Biochemist: The target is acyl-CoA thioesterase from Kurthia sibirica.

Target sequence: MMKETYIEDFEKWQKDFTFYEDIEVRFSETDMLGHLNNSVPFIYFESARMKFMGDSKLFNDFTAEDNPIVPVVADIQCDFLGQIFFGETVRIYTKYTRIGNSSVEIHYMGVVSGDIRLTGRGTVVQMDSTTGRSSKWTTEQLDILKSINIY

Starting binder: MLPYVIVKRIAIKYRKGEDPIAFVRIEYISRAGEERIHRFAVPAVGDHSYVLMKIDENIDALN

A model of the two together, with the target as the first chain:
Amino acid sequence: MMKETYIEDFEKWQKDFTFYEDIEVRFSETDMLGHLNNSVPFIYFESARMKFMGDSKLFNDFTAEDNPIVPVVADIQCDFLGQIFFGETVRIYTKYTRIGNSSVEIHYMGVVSGDIRLTGRGTVVQMDSTTGRSSKWTTEQLDILKSINIY
Amino acid sequence: MLPYVIVKRIAIKYRKGEDPIAFVRIEYISRAGEERIHRFAVPAVGDHSYVLMKIDENIDALN
Repeated sequence: MMKETYIEDFEKWQKDFTFYEDIEVRFSETDMLGHLNNSVPFIYFESARMKFMGDSKLFNDFTAEDNPIVPVVADIQCDFLGQIFFGETVRIYTKYTRIGNSSVEIHYMGVVSGDIRLTGRGTVVQMDSTTGRSSKWTTEQLDILKSINIY
Repeated sequence: MLPYVIVKRIAIKYRKGEDPIAFVRIEYISRAGEERIHRFAVPAVGDHSYVLMKIDENIDALN
């Protein structure tokens, strides 16, 4: 099920973003008219999300063989507000929003030259890979999630 | 062939034990000149080119 509305107050919503990654559009990511393929923003969101989670230290090194705690994407959504072209740099902002017991909703905003071209959202679930079940946030993780969440 | 189709939203849901599904919303202008919204779902299996192909198939079916 996709989320129909996840931005209640657009001006307030966009002010809350602080973290971003700049991504240069590759030629191979565009069609013959130079327009970014509609699937590519999901790759950009993934890149920014992984950097954001690393910078915030929300997860330990989840690539380590002996760490069973991993982030898993339950859903991800992109809204296309404007075209993106080869030669442009897309600034992908990310922030944590709705915090569950073992999950967090992440919002995205893609900006080119000051214009918002993309918005998005997705849910990340903390999973124990050895049991296949969700794992509750620790107190330390909750502190991280709450300290970055700006109203 | 429709003269103007814009993809407005793609939402992918991952479900345990099932193939992921992409829910798509498009806007287009009908042959009568009316602005229309169309929603459909496609399998989100394989690589991105497969998903794009399935989206294109659904757009073509509007003709």

All structures and binding outcomes here are predicted rather than measured.

Could the binder mutations F23Y and R25Y boost affinity for the target?

Structural biologist: No, predicted binding stays about level, so the starting design remains the current lead. On the binder's second strand, position 23 loses its contact with target M2, while Y25 picks one up. Binder positions 9 and 25 both lose their salt bridges to target E4, which suggests those bridges are dispensable.

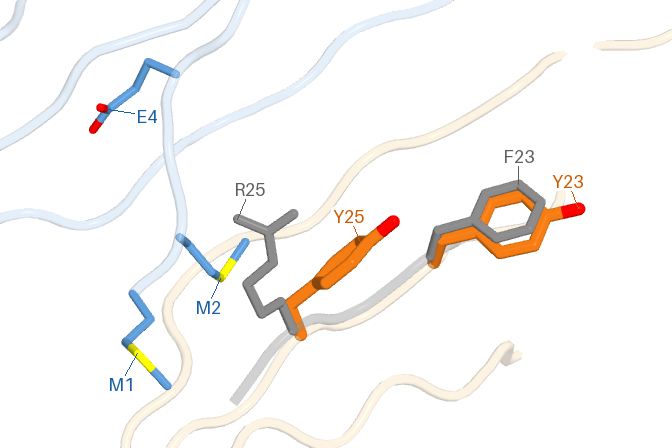
F23Y and R25Y near target M1, M2 and E4, with old side chains gray, new ones orange and target residues blue. The close-ups each come from a single predicted structure, whose polar contacts are dashed; a bond that most other predictions lack is treated as absent in the text.

Biochemist: Is binding diminished in the I10D, A11G variant?

Structural biologist: Yes, sharply in the prediction, with no reliable bound arrangement. In the binder's first strand, I10 rests against target N38, F42 and F80, and A11 against target M2 and Q77. Aspartate probably suits that aromatic patch poorly, and glycine may loosen the strand.

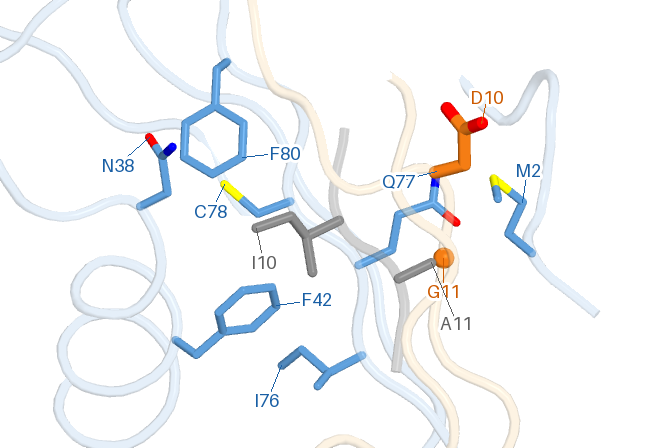
I10D and A11G overlaid on the earlier pose, with target M2, N38, F42, I76, Q77, C78 and F80.

Biochemist: If we introduce K13M and V24W, should the binder improve?

Structural biologist: No, expect a decline. Binder K13 only grazes target M1, A74 and D75, and binder V24 only grazes target M2. Neither replacement holds a contact, and the binder sits differently. Such faint contacts don't explain the loss.

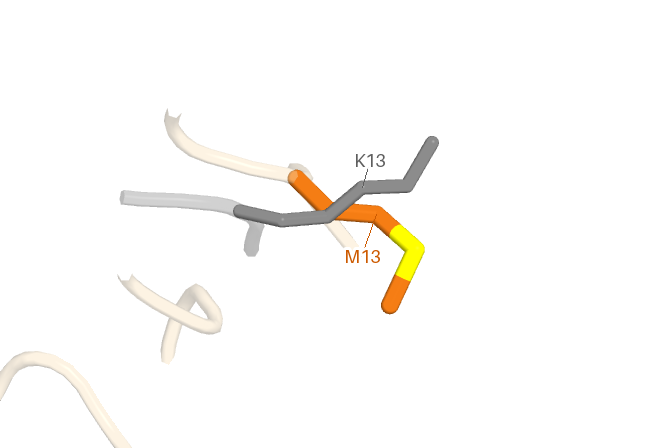
K13M, with the old binder overlaid on the new pose.

Biochemist: Is binding gained or reduced with K8Y and K13Y?

Structural biologist: Neither; it's predicted to be about unchanged. Binder Y8 keeps the backbone hydrogen bond to target F80, and adds packing there and a hydrogen bond to target N38. Binder Y13 meets target D75. However, binder V7 shifts off target N38 and F80, possibly offsetting the gains.

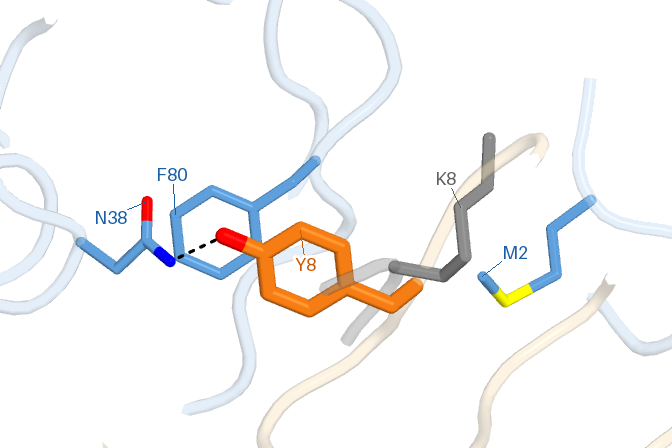
K8Y beside target M2, N38 and F80.

Biochemist: How do R9E and R25K affect the thermodynamic favorability of binding?

Structural biologist: It goes down in the model. Binder R9 forms salt bridges with target E4 and D79. Glutamate hydrogen-bonds to target Q77 but puts a negative charge beside D79, which probably repels it. Binder K25 also fails to keep the arginine's bridge to target E4.

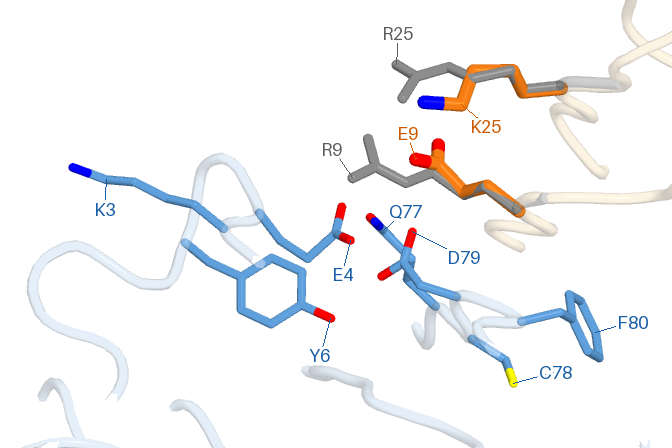
R9E and R25K with target E4, Q77 and D79.

Biochemist: Could I10Y with I12N boost affinity?

Structural biologist: No, predicted binding falls steeply, and no convincing complex emerges. Both isoleucines touch target F42 while their backbones pair with target C78 and I76. Tyrosine may be too bulky here, and asparagine too polar.

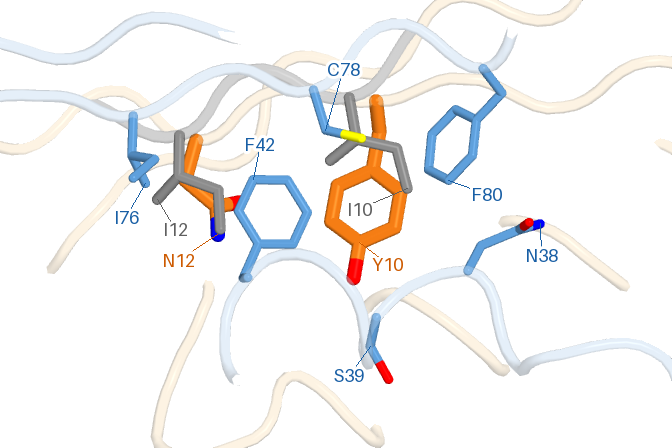
I10Y and I12N overlaid on the earlier pose, with target F42, I76, C78 and F80.

Biochemist: Is binding diminished in the R9L, H48L variant?

Structural biologist: Yes, it's predicted to be greatly diminished. Leucine cannot make the salt bridges of binder R9, and binder loop position 48 loses its contact with target S39. The pose changes, with the backbone of binder L9 bonding to target I76, normally the partner of binder I12. That suggests the strand has slipped out of register.

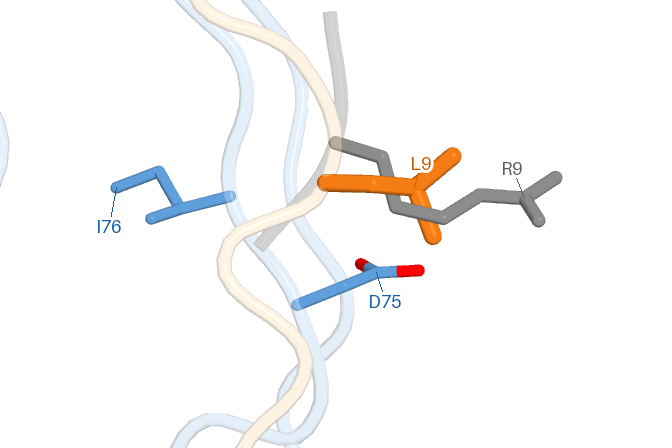
R9L near target D75 and I76, with the old binder overlaid on the new pose.

Biochemist: Should we expect improvement from A11K and Y14K?

Structural biologist: No, expect a large decline, with no dependable pose. Binder A11 lies against target M2 and Q77, and binder Y14 against target V73 and A74. Long, charged lysines may crowd the first site and poorly match the nonpolar second.

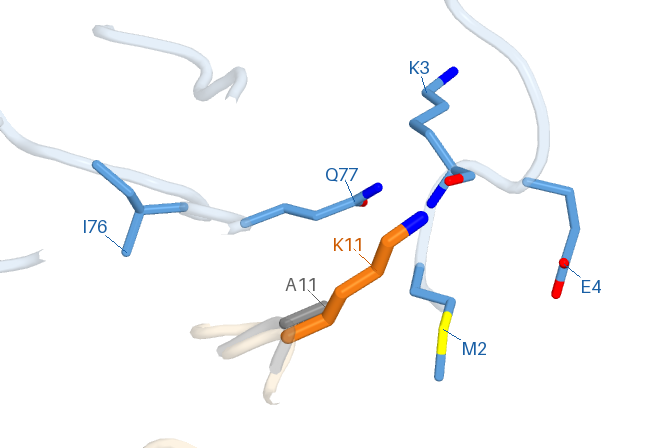
A11K overlaid on the earlier pose, with target M2, I76 and Q77.

Biochemist: Is binding gained or reduced with V7D and Y14M?

Structural biologist: Heavily reduced, according to the prediction, which cannot place the binder with confidence. The mutations hit both ends of the binding strand. Aspartate brings charge to where valine meets target N38 and F80, and methionine removes the ring lying on target V73 and A74. Either could be responsible.

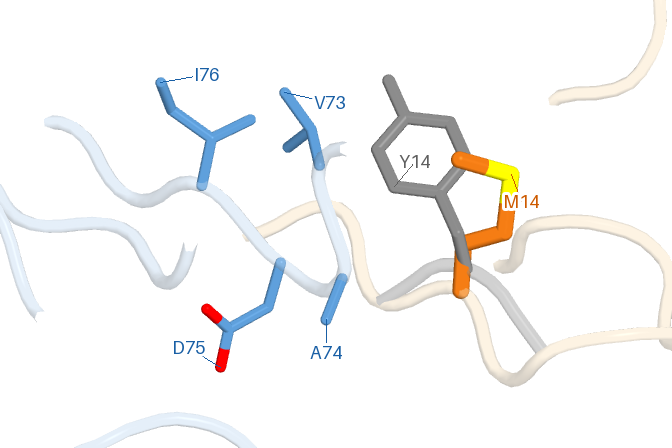
Y14M overlaid on the earlier pose, with target V73, A74, D75 and I76.

Biochemist: What happens to the favorability of binding with R9E and R25F?

Structural biologist: Its predicted value drops a long way, and the pose becomes uncertain. Both arginines that pair with target E4 are gone, and binder E9 would again face target D79. This fares worse than R9E with R25K, perhaps because lysine retains some compensating positive charge.

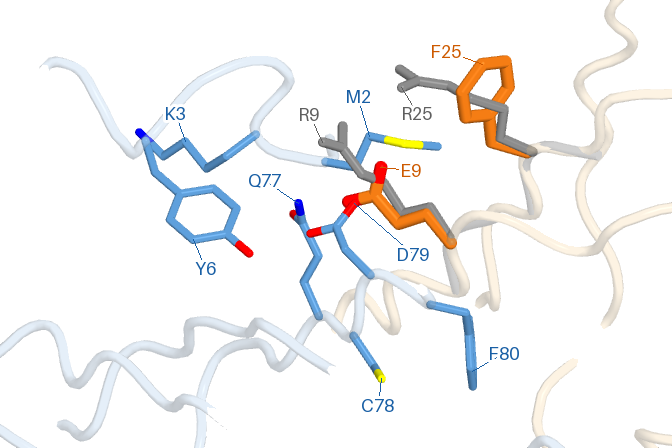
R9E and R25F overlaid on the earlier pose, with target M2, Q77 and D79.

Biochemist: Could V7Q and I12R strengthen binding?

Structural biologist: No, they are predicted to weaken it severely, leaving no credible docking. Two nonpolar contacts turn polar: binder position 7 on target N38 and F80, and position 12 on target F42. Burying arginine's charge there is probably costly.

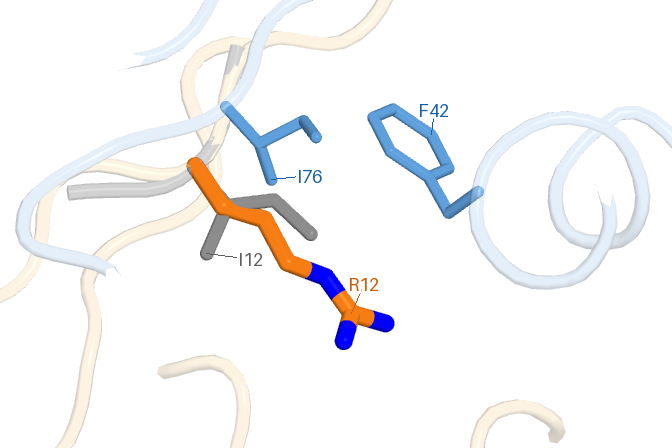
I12R overlaid on the earlier pose, with target F42 and I76.

Biochemist: Is binding diminished in the trial of K8R and L52D?

Structural biologist: No, modelled binding is about the same, so the starting design is still the current lead. Binder R8 keeps the backbone bond to target F80 and adds a hydrogen bond to target N38, while binder V7 loses both residues, much as with K8Y. In the binder's helix, position 52 trades target S39 for N38.

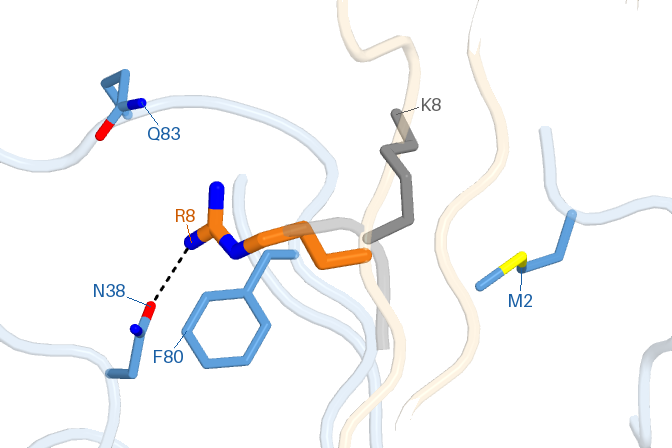
K8R beside target M2, N38, F80 and Q83.

Biochemist: If we introduce R9H and I10M, should the binder improve?

Structural biologist: No, expect a decline. Binder H9 hydrogen-bonds to target D79, but the arginine's salt bridges are lost. Binder M10 keeps target F42 and F80 but lets go of N38. Weaker charge pairing, a looser fit or both could account for it.

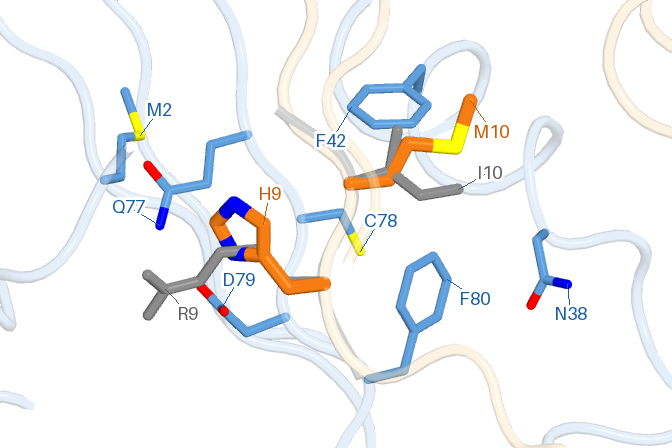
R9H and I10M with target N38, F42, Q77, D79 and F80.

Biochemist: Is binding gained or reduced with R25E and D60E?

Structural biologist: Gained, in the prediction, and both mutations carry forward into the current lead. Binder E25 rests on target M2, although it sits near the like charge of target E4. Meanwhile binder R39 forms a new salt bridge with E4, which may compensate. E60, in the binder's helix, makes no lasting target contact, and the trial cannot separate the two effects.

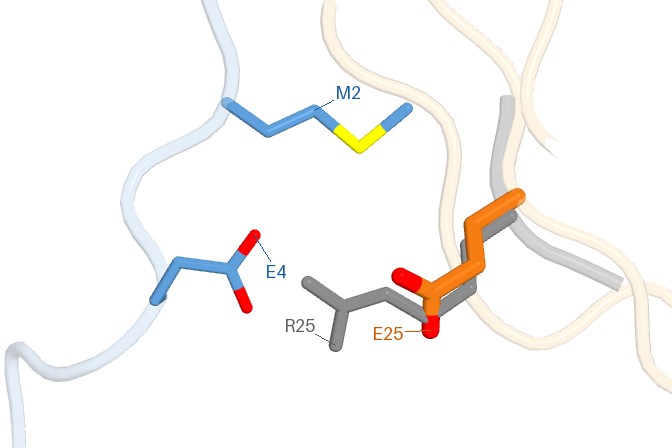
R25E beside target M2 and E4.

Biochemist: How is the favorability of binding affected by V7P and I12M?

Structural biologist: It goes up greatly in the model, and this becomes the current lead. Binder M12 keeps its contact with target F42 and its backbone bond to target I76, and now also packs against I76, plausibly helped by its longer, flexible side chain. Binder P7 keeps target N38 but gives up F80. Binder Y4, A11 and L52 gain contacts with target L33, M1 and F42, respectively. Proline may shape the start of the strand so that the preceding loop reaches the target.

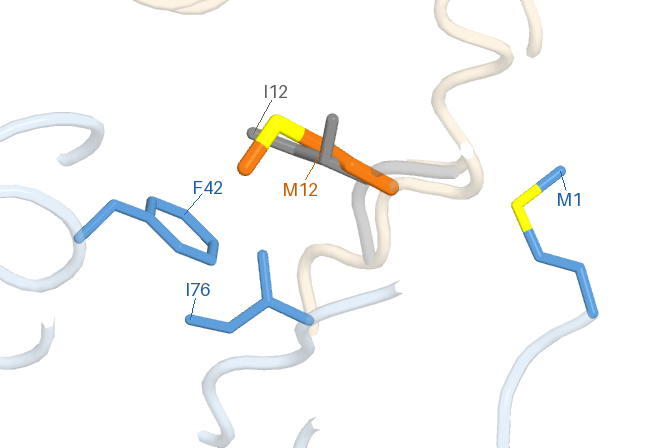
I12M beside target M1, F42 and I76.

Biochemist: Could P7V with K16Y boost affinity?

Structural biologist: No, predicted binding is far weaker. Valine regains target F80, but binder Y4, I10 and A11 lose target L33, N38 and M1, respectively. Binder loop position 16 merely brushes the target, at M127 before and G132 after.

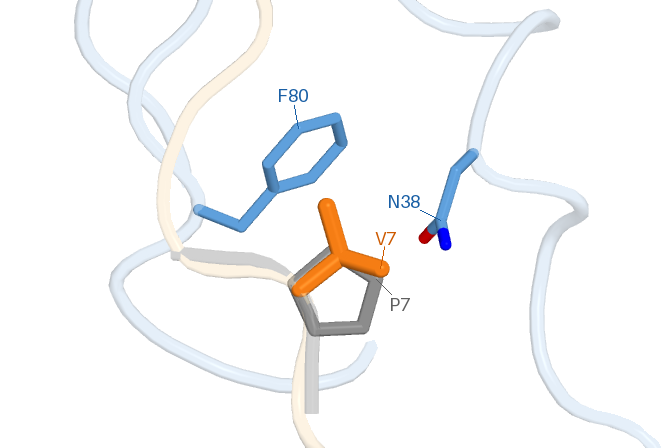
P7V beside target N38 and F80.

Biochemist: Is binding diminished when P7V comes with E34R instead?

Structural biologist: Yes, again by a large predicted margin. Position 34, on the binder's third strand, has no stable target contact in either form, and the same contacts of binder Y4, I10 and A11 disappear. Two similar losses with different companion mutations point to the proline, though it is never changed alone.

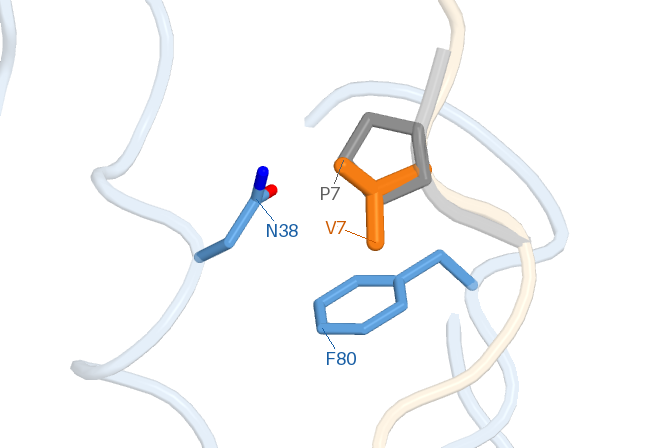
P7V in this variant, with target N38 and F80.

Biochemist: Should we expect improvement from M12D and E27H?

Structural biologist: No, expect a steep decline, without a trustworthy pose. Binder E27 touches target M2 and lies near target E4, so histidine might ease some repulsion. But aspartate at binder position 12 would put charge against nonpolar target F42 and I76, probably the greater cost.

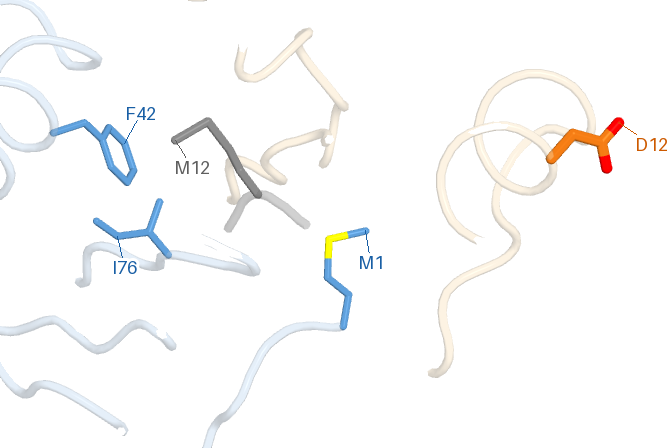
M12D overlaid on the earlier pose, with target M1, F42 and I76.

Biochemist: Which design comes out best overall?

Structural biologist: The one carrying V7P, I12M, R25E and D60E. It has a confidently modelled interface and is predicted to bind far better than the start.

Final binder: MLPYVIPKRIAMKYRKGEDPIAFVEIEYISRAGEERIHRFAVPAVGDHSYVLMKIDENIEALN

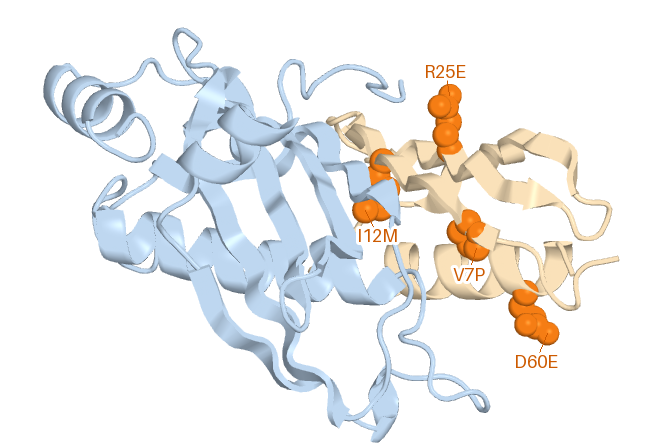
The whole final complex, with the target pale blue, the binder pale orange and the changed side chains as orange spheres.

Biochemist: What does this target want from a binder?

Structural biologist: The predictions favor a strand that pairs with the target's own, joining the backbone at binder positions 8, 10, 12 and 14 to target F80, C78, I76 and A74. They favor nonpolar side chains over target F42, with isoleucine at 10 and methionine at 12, and arginine at 9 facing target D79. Proline appears valuable at 7, and the best design keeps a small alanine at 11 and tyrosine at 14. Position 8 tolerates lysine, arginine or tyrosine, and 25 need not be positive.

Since the mutations come in pairs, individual blame is an inference. Still, the predictions argue against replacing binder R9, reverting P7, putting lysines at 11 and 14, or placing charged or strongly polar side chains at 7, 10 or 12.